# Side-chain changes in a minibinder against an ascovirus protein

Our target is a protein, or possibly one domain of a protein, encoded by Diadromus pulchellus ascovirus 4a (DpAV4). The site is a mostly helical surface where methionines and aromatic rings lie among charged residues, with loops at its edges.

Here is the target: MLTISIDVGIKNYAVLLVENERPVLVVNLNMMPYSAPKLKTELDRIIGDKEVQTVIVERQMVQSHAIYRVASHTEMYFAMAHPSAEYIVCDPKLKDLKGVKGYAARKTKAIECAKKYLQEEGMLDILASIDAHKKKDDMCDAICQWLWFCANRVKKFNVTIK

And here is our starting minibinder, 74 residues long: DRDDRGRDDRDRDRDRRRRREFEPLYAYQRRRSREITERLREKLGEGDAEEARRYLQQLLNLRDFAEELERAQR

Co-folded model of the target and the binder:
Amino acid sequence: MLTISIDVGIKNYAVLLVENERPVLVVNLNMMPYSAPKLKTELDRIIGDKEVQTVIVERQMVQSHAIYRVASHTEMYFAMAHPSAEYIVCDPKLKDLKGVKGYAARKTKAIECAKKYLQEEGMLDILASIDAHKKKDDMCDAICQWLWFCANRVKKFNVTIK
Amino acid sequence: DRDDRGRDDRDRDRDRRRRREFEPLYAYQRRRSREITERLREKLGEGDAEEARRYLQQLLNLRDFAEELERAQR
């Protein structure tokens, strides 16, 4: 059973696969030139026959027409290929890091948080995948998105106050 | 002429595979399109042109995904 976290883009379409609460793969896909068959082909290749439980994506702004189209297509792909999966659209504001302002600072903080997590968990192969890519922030964003989802799930269950 | 029956059988088999593969997509598209159309009508009634444009674009995006995939299956 997979949980999939996606940072939607065209040149940088980042996908994190998580199996049994452990990251097993992170990739940054180049979808240029973009087409719906290319999206399907790439996601089919990465996911294979594995069962998908949850998909997590970030809500996209309509002003980014091309990326908004890819995000809509991502939703449709999972509805077609993995209809039993829960498809979760995250509000970007819910992922805001405390005390971090501005886009550049959030980007740097996300990279730091993702790498710290991976180092602490000994996931050196995932770290190597990130470091091999020139543009690291997209994959780190996908990882931080999943970490946020986990933390909010646990927080909801652990709301017990004395 | 004598090949017509064979071609028809292959066409029917291809159509059956396509229907099975795409049925979840078509069911989702029909349901989702109704939901989005409802929200589009609400935003037009409220005068929120930006959100109305967003829902309209979403409807177009759902449709063109299915069209692109069907074209590629030939």

The site centers on the target helix that runs from His65 to Ala81, flanked by Ala36, Pro37 and Lys40 and by the loop from Arg59 to Gln63. The binder meets it with two helices.

Every structure here, and every verdict on whether a change helps binding, hurts it or leaves it alone, is computed rather than measured. All changes are in the binder, and each mutant is built from and compared with the best design so far, which we call the parent.

1. We begin with p.Gln58Tyr and p.Gln73Ala, both in helix 2, and the calculation favors the pair. Gln58 rests only on target Tyr68, whereas the tyrosine also covers target Ser72, Glu75 and Met76 and hydrogen-bonds to Glu75. Binder position 73 makes no lasting contact either way. The broad, hydroxyl-tipped ring is the likelier cause, although the changes are not tested separately. Both pass into the new parent.

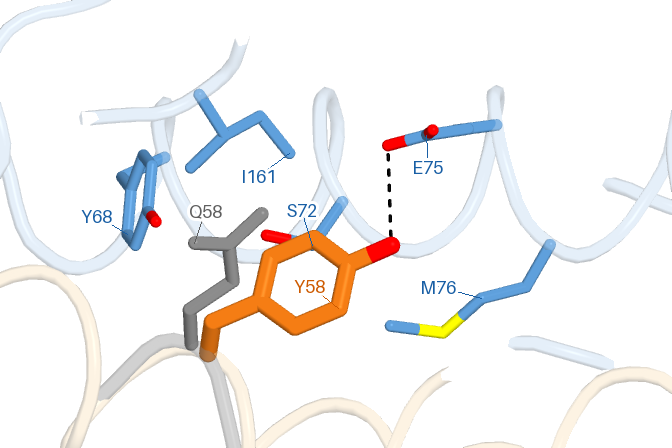
The p.Gln58Tyr change, with the old side chain gray, the new one orange, and target residues including Tyr68, Ser72, Glu75 and Met76 blue. Dashes in these pictures mark polar contacts in a single prediction; the discussion ignores those that don't recur across predictions.

2. Next comes p.Phe65Lys, further along helix 2, which is strongly disfavored. The phenylalanine nestles among target Ala36, His73, Met76 and Tyr77; with lysine, the binder cannot be placed reliably. Presumably this largely nonpolar patch is a poor home for a charge.

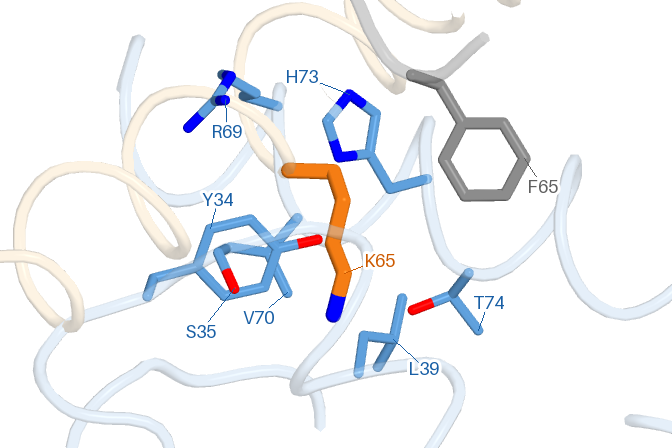
The p.Phe65Lys mutant laid onto the parent's pose, with target residues including Leu39, Val70 and His73.

3. In helix 1, p.Arg32Glu is heavily disfavored by the calculation. Arg32 forms a salt bridge with target Glu75. The glutamate pairs with target Arg59 instead, and the binder sits in a different pose. A new salt bridge evidently need not make up for the arrangement it replaces.

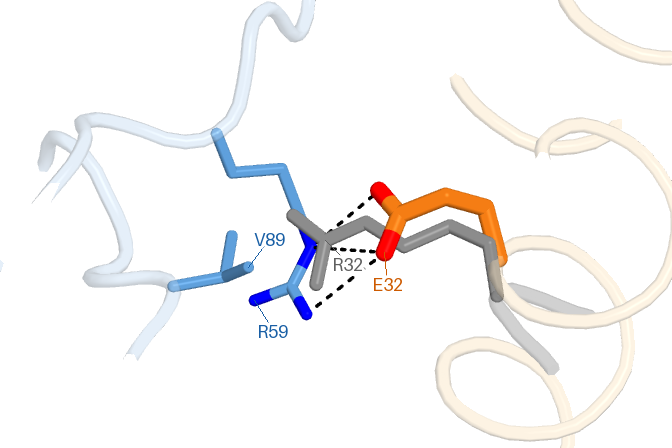
The p.Arg32Glu change, with the parent laid onto the new pose beside target Arg59 and Val89.

4. With p.Arg53Lys, in helix 2, the calculation is essentially indifferent. Either side chain only grazes target Val62, and the positive charge is preserved, so little seems to be at stake. We keep the parent.

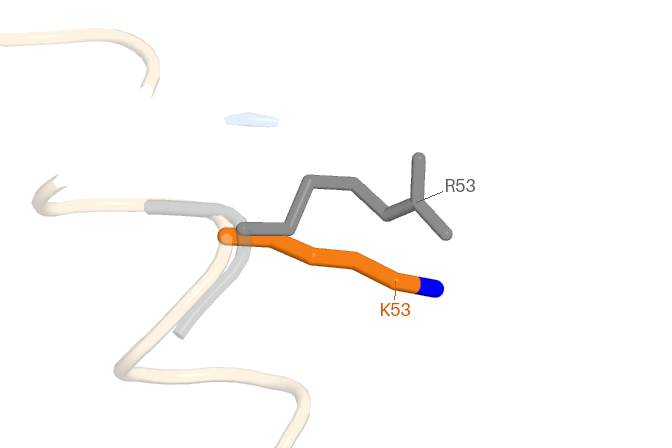
The p.Arg53Lys change, with no target residue near enough to draw.

5. Now take p.Phe65Ile, which is disfavored by a wide margin. In place of the ring's packing around target His73, Met76 and Tyr77, we get no dependable pose. Isoleucine is hydrophobic too, but shorter and branched near the backbone, suggesting that greasiness alone is not enough.

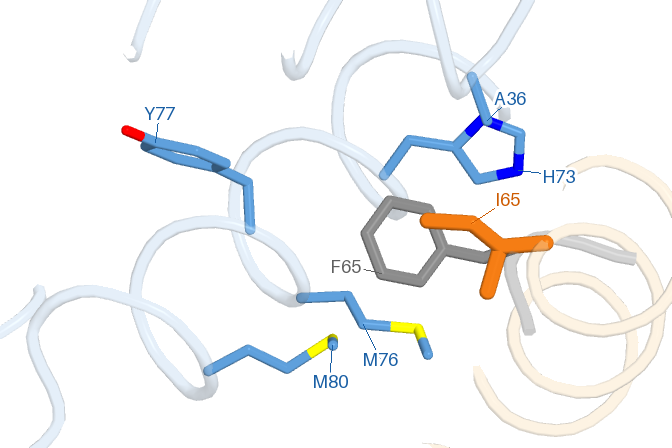
The p.Phe65Ile change among target Ala36, His73, Met76, Tyr77 and Met80.

6. Toward the end of helix 2, p.Leu69Glu is favored by the calculation. The leucine touches target Ala36, Pro37, Lys40 and Met80, and the glutamate keeps only Pro37. Meanwhile binder Tyr28 takes over from Leu25 against target Met80, and binder Asp64 settles against target Arg69. These contacts do not clearly explain the gain. A negative charge may suit nearby target Lys40, though no salt bridge appears. This mutant becomes the parent.

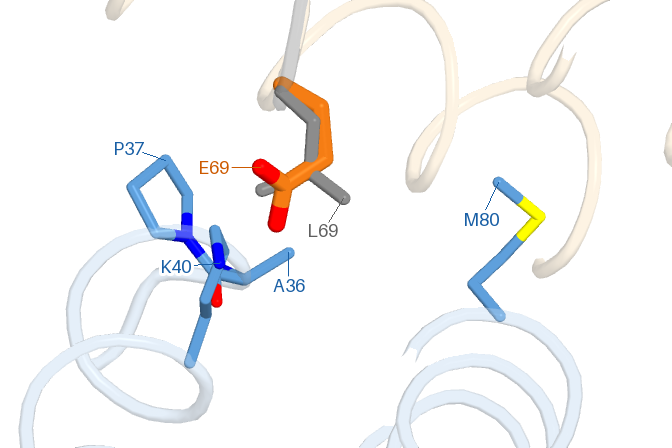
The p.Leu69Glu change beside target Ala36, Pro37, Lys40 and Met80.

7. The calculation strongly disfavors p.Asn61Glu, in the middle of the helix 2 face. Asn61 lies against target Arg69 and Ser72, hydrogen-bonds to Ser72, and bonds through its backbone to target His73. The mutant has no convincing pose, perhaps because a longer, charged side chain cannot fit where the helices come so close.

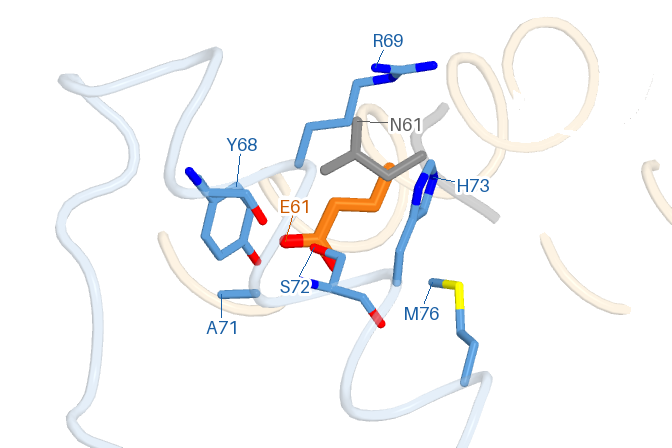
The p.Asn61Glu mutant on the parent's pose, near target Arg69, Ser72 and His73.

8. What about p.Phe65Leu? It is strongly disfavored. The parent's ring spans the space from target Ala36 to Tyr77, while the leucine mutant finds no reliable placement. Leucine is nonpolar and comfortable in helices, so what is missing is probably the ring's size and flat face.

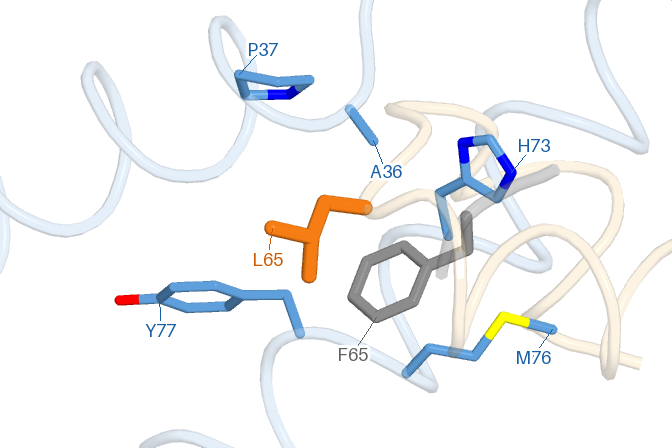
The p.Phe65Leu mutant on the parent's pose, near target Ala36, His73, Met76 and Tyr77.

9. One helical turn along, p.Glu68Leu is also sharply disfavored. Glu68 hydrogen-bonds to the backbone of target Ala36 and forms a salt bridge with target Arg69. Leucine still leans on target Ala36 and Pro37 but can make neither polar link, which likely explains the cost. Binder Asp64 and Glu69 lose packing too, although Leu25 regains target Met80.

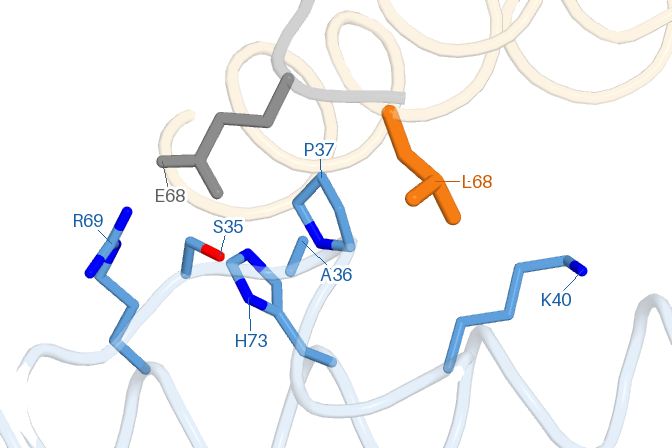
The p.Glu68Leu change, with target residues including Ala36, Pro37 and Arg69.

10. The change p.Asp64Glu lengthens a helix 2 side chain by one carbon, and the calculation strongly disfavors it. Both acids pack and pair with target Arg69, but glutamate loses the hydrogen bond to target His73, and the binder shifts. Reach appears to matter here, even with the charge intact.

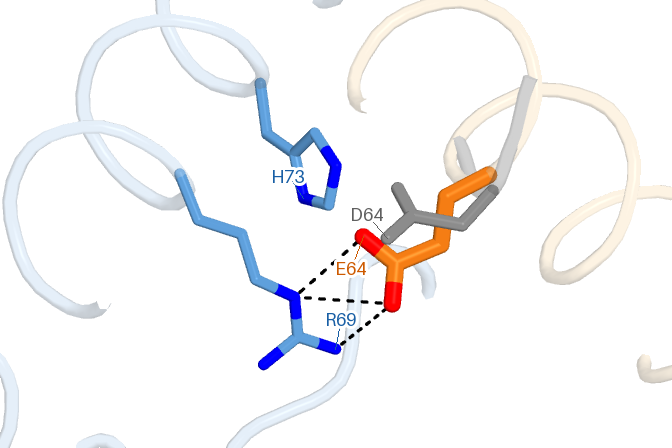
The p.Asp64Glu change beside target Arg69 and His73.

11. Back in helix 1, p.Pro24Ala with p.Tyr28Trp is disfavored. Alanine gives up proline's faint touch on target Met80, and tryptophan covers the same target residues as tyrosine: Met76, Ala79 and Met80. Binder Leu25 and Phe65 gain contact with that Met80, but Tyr58 loses its hydrogen bond to target Glu75. That may be a poor trade, though we cannot assign it to either change.

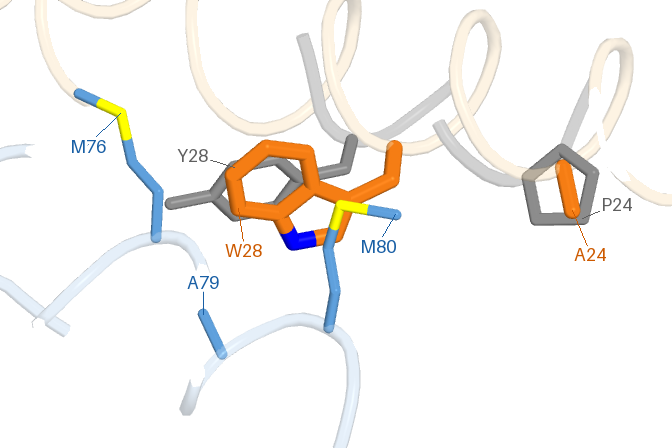
The p.Tyr28Trp and p.Pro24Ala changes near target Met76, Ala79 and Met80.

12. Together, p.Tyr58Gln and p.Glu69Leu restore two starting residues, and this mutant is heavily disfavored. Glutamine keeps a hydrogen bond to target Glu75 but rests on Tyr68 rather than Ser72 and Met76. Leucine recovers its wider packing around target Lys40, while binder Tyr28, Asp64 and Glu68 lose some of theirs. The result agrees with mutants 1 and 6, without telling us each change's share.

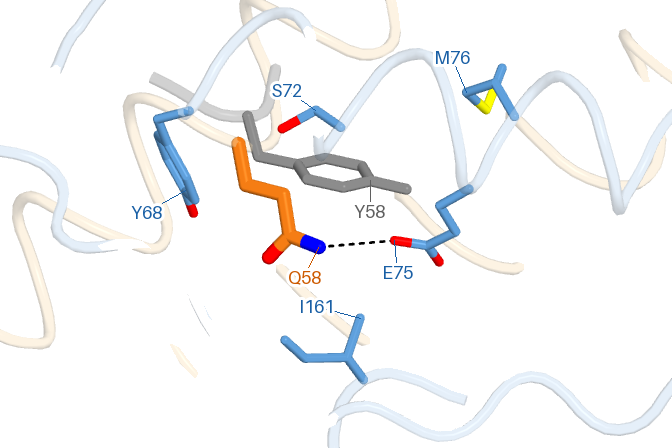
The p.Tyr58Gln change, with target residues including Tyr68, Ser72, Glu75 and Met76.

13. Combining p.Asn61Tyr with p.Asp64His is strongly disfavored by the calculation. The parent's short side chains make polar links to target Arg69, Ser72 and His73; the mutant has no trustworthy pose. Crowding by the rings or loss of the negative charge could be responsible.

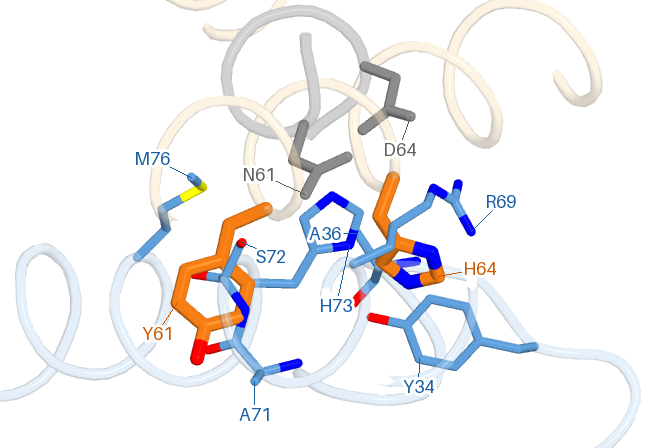
The p.Asn61Tyr and p.Asp64His mutant on the parent's pose, near target Arg69, Ser72 and His73.

14. Another pair, p.Tyr58Asn and p.Phe65Met, is greatly disfavored. Both of the parent's rings lie against target Met76, and without them the placement is uncertain. Lost aromatic surface is a plausible reason, but neither replacement is tested alone.

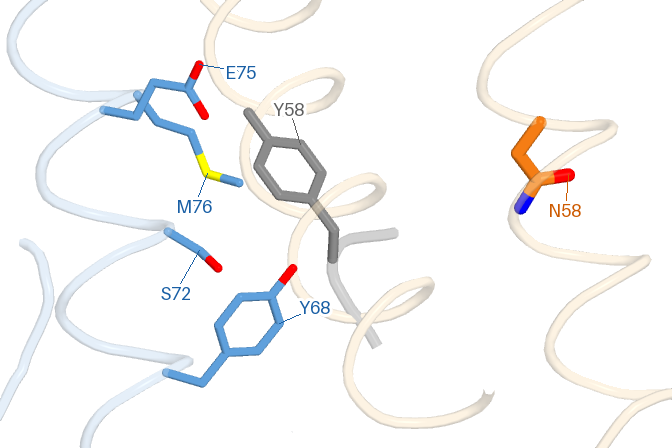
The p.Tyr58Asn change on the parent's pose, beside target Tyr68, Ser72, Glu75 and Met76.

15. Early in helix 2, the calculation strongly disfavors p.Arg54Gly. The arginine stretches along target Arg59, Val62 and Tyr68 and hydrogen-bonds to the backbone of target Gln60. Glycine keeps only the bond from its own backbone to Tyr68. Those side-chain contacts seem to outweigh any repulsion from Arg59, and glycine may also loosen the helix.

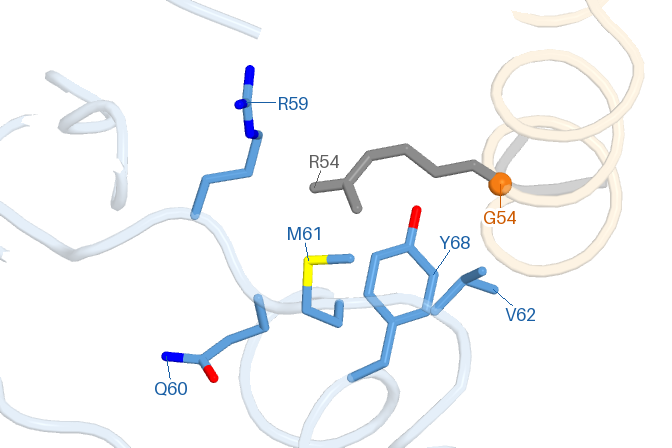
The p.Arg54Gly change beside target Arg59, Gln60, Met61, Val62 and Tyr68.

16. A turn away, p.Gln57Gly is likewise disfavored by a large margin. Gln57 rests on target Val62 and Tyr68, and without it no clear pose emerges. Again, we may be losing packing, helix stability or both.

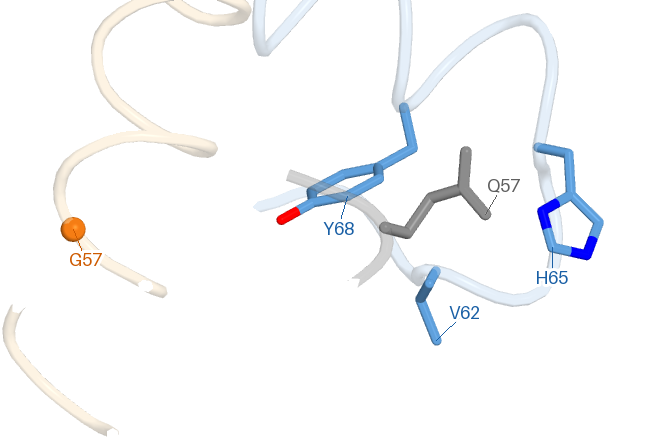
The p.Gln57Gly mutant on the parent's pose, near target Val62, His65 and Tyr68.

17. Reversing a charge with p.Glu69Arg is strongly disfavored. The glutamate touches only target Pro37, yet the arginine mutant cannot be placed with confidence. Glutamate outdoes both leucine and arginine here, which fits an influence from the positive charge of target Lys40.

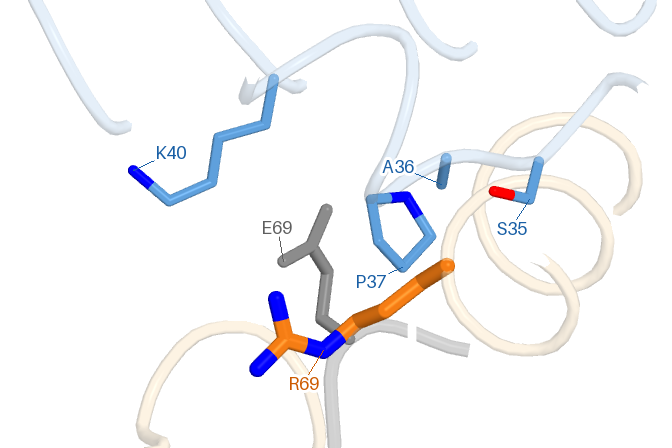
The p.Glu69Arg mutant on the parent's pose, near target Ser35, Ala36, Pro37 and Lys40.

18. In helix 1, p.Pro24Asn is favored by the calculation. Proline merely brushes target Met80, whereas asparagine hydrogen-bonds to its backbone and lies against both Met80 and Pro83. Binder Glu21 now reaches target Met80 and pairs with Lys40, though it also approaches the like-charged Asp44. These gains apparently outweigh some lost packing by binder Tyr28 and Asp64, and we keep the change.

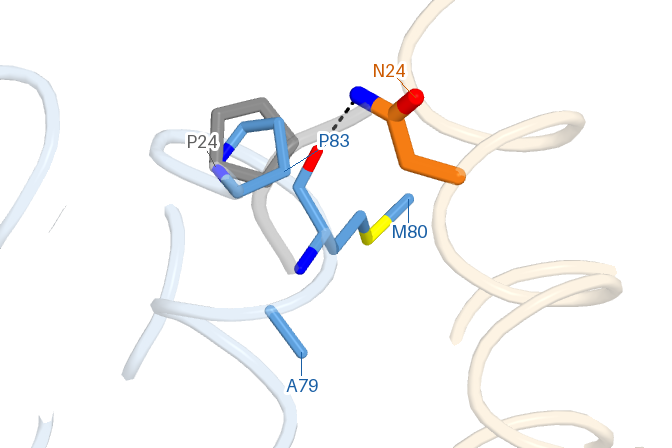
The p.Pro24Asn change, with the parent laid onto the new pose beside target Ala79, Met80 and Pro83.

That mutant is the best overall, carrying p.Pro24Asn, p.Gln58Tyr, p.Leu69Glu and p.Gln73Ala. The calculation favors it greatly over the start and predicts its interface with confidence.

Here is its sequence: DRDDRGRDDRDRDRDRRRRREFENLYAYQRRRSREITERLREKLGEGDAEEARRYLQYLLNLRDFAEEEERAAR

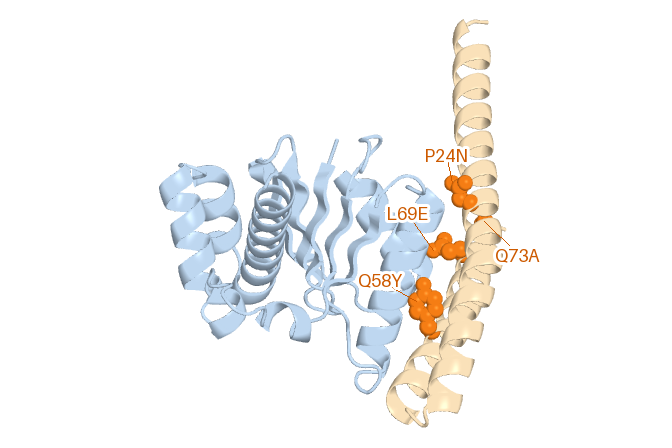
The final complex, with the target pale blue, the binder pale orange, and side chains that differ from the start as orange spheres.

So what does this target want? At the center, the predictions favor aromatic rings around target Met76: binder Phe65 and, on less direct evidence, Tyr58. Beside them they favor short polar side chains, binder Asn61 and Asp64, facing target Ser72, His73 and Arg69. They prefer complementary charges, with binder Arg32 at target Glu75, binder Glu68 at target Arg69, and binder Glu69 near target Lys40. At the edges, they favor the long binder side chains Arg54 and Gln57 over target Val62 and Tyr68, and binder Asn24 bonding to the backbone of target Met80.

By the same predictions, avoid trading the ring at binder position 65 for an aliphatic or charged side chain, enlarging positions 61 or 64, reversing the charge at 32 or 69, making 68 nonpolar, or cutting 54 or 57 down to glycine.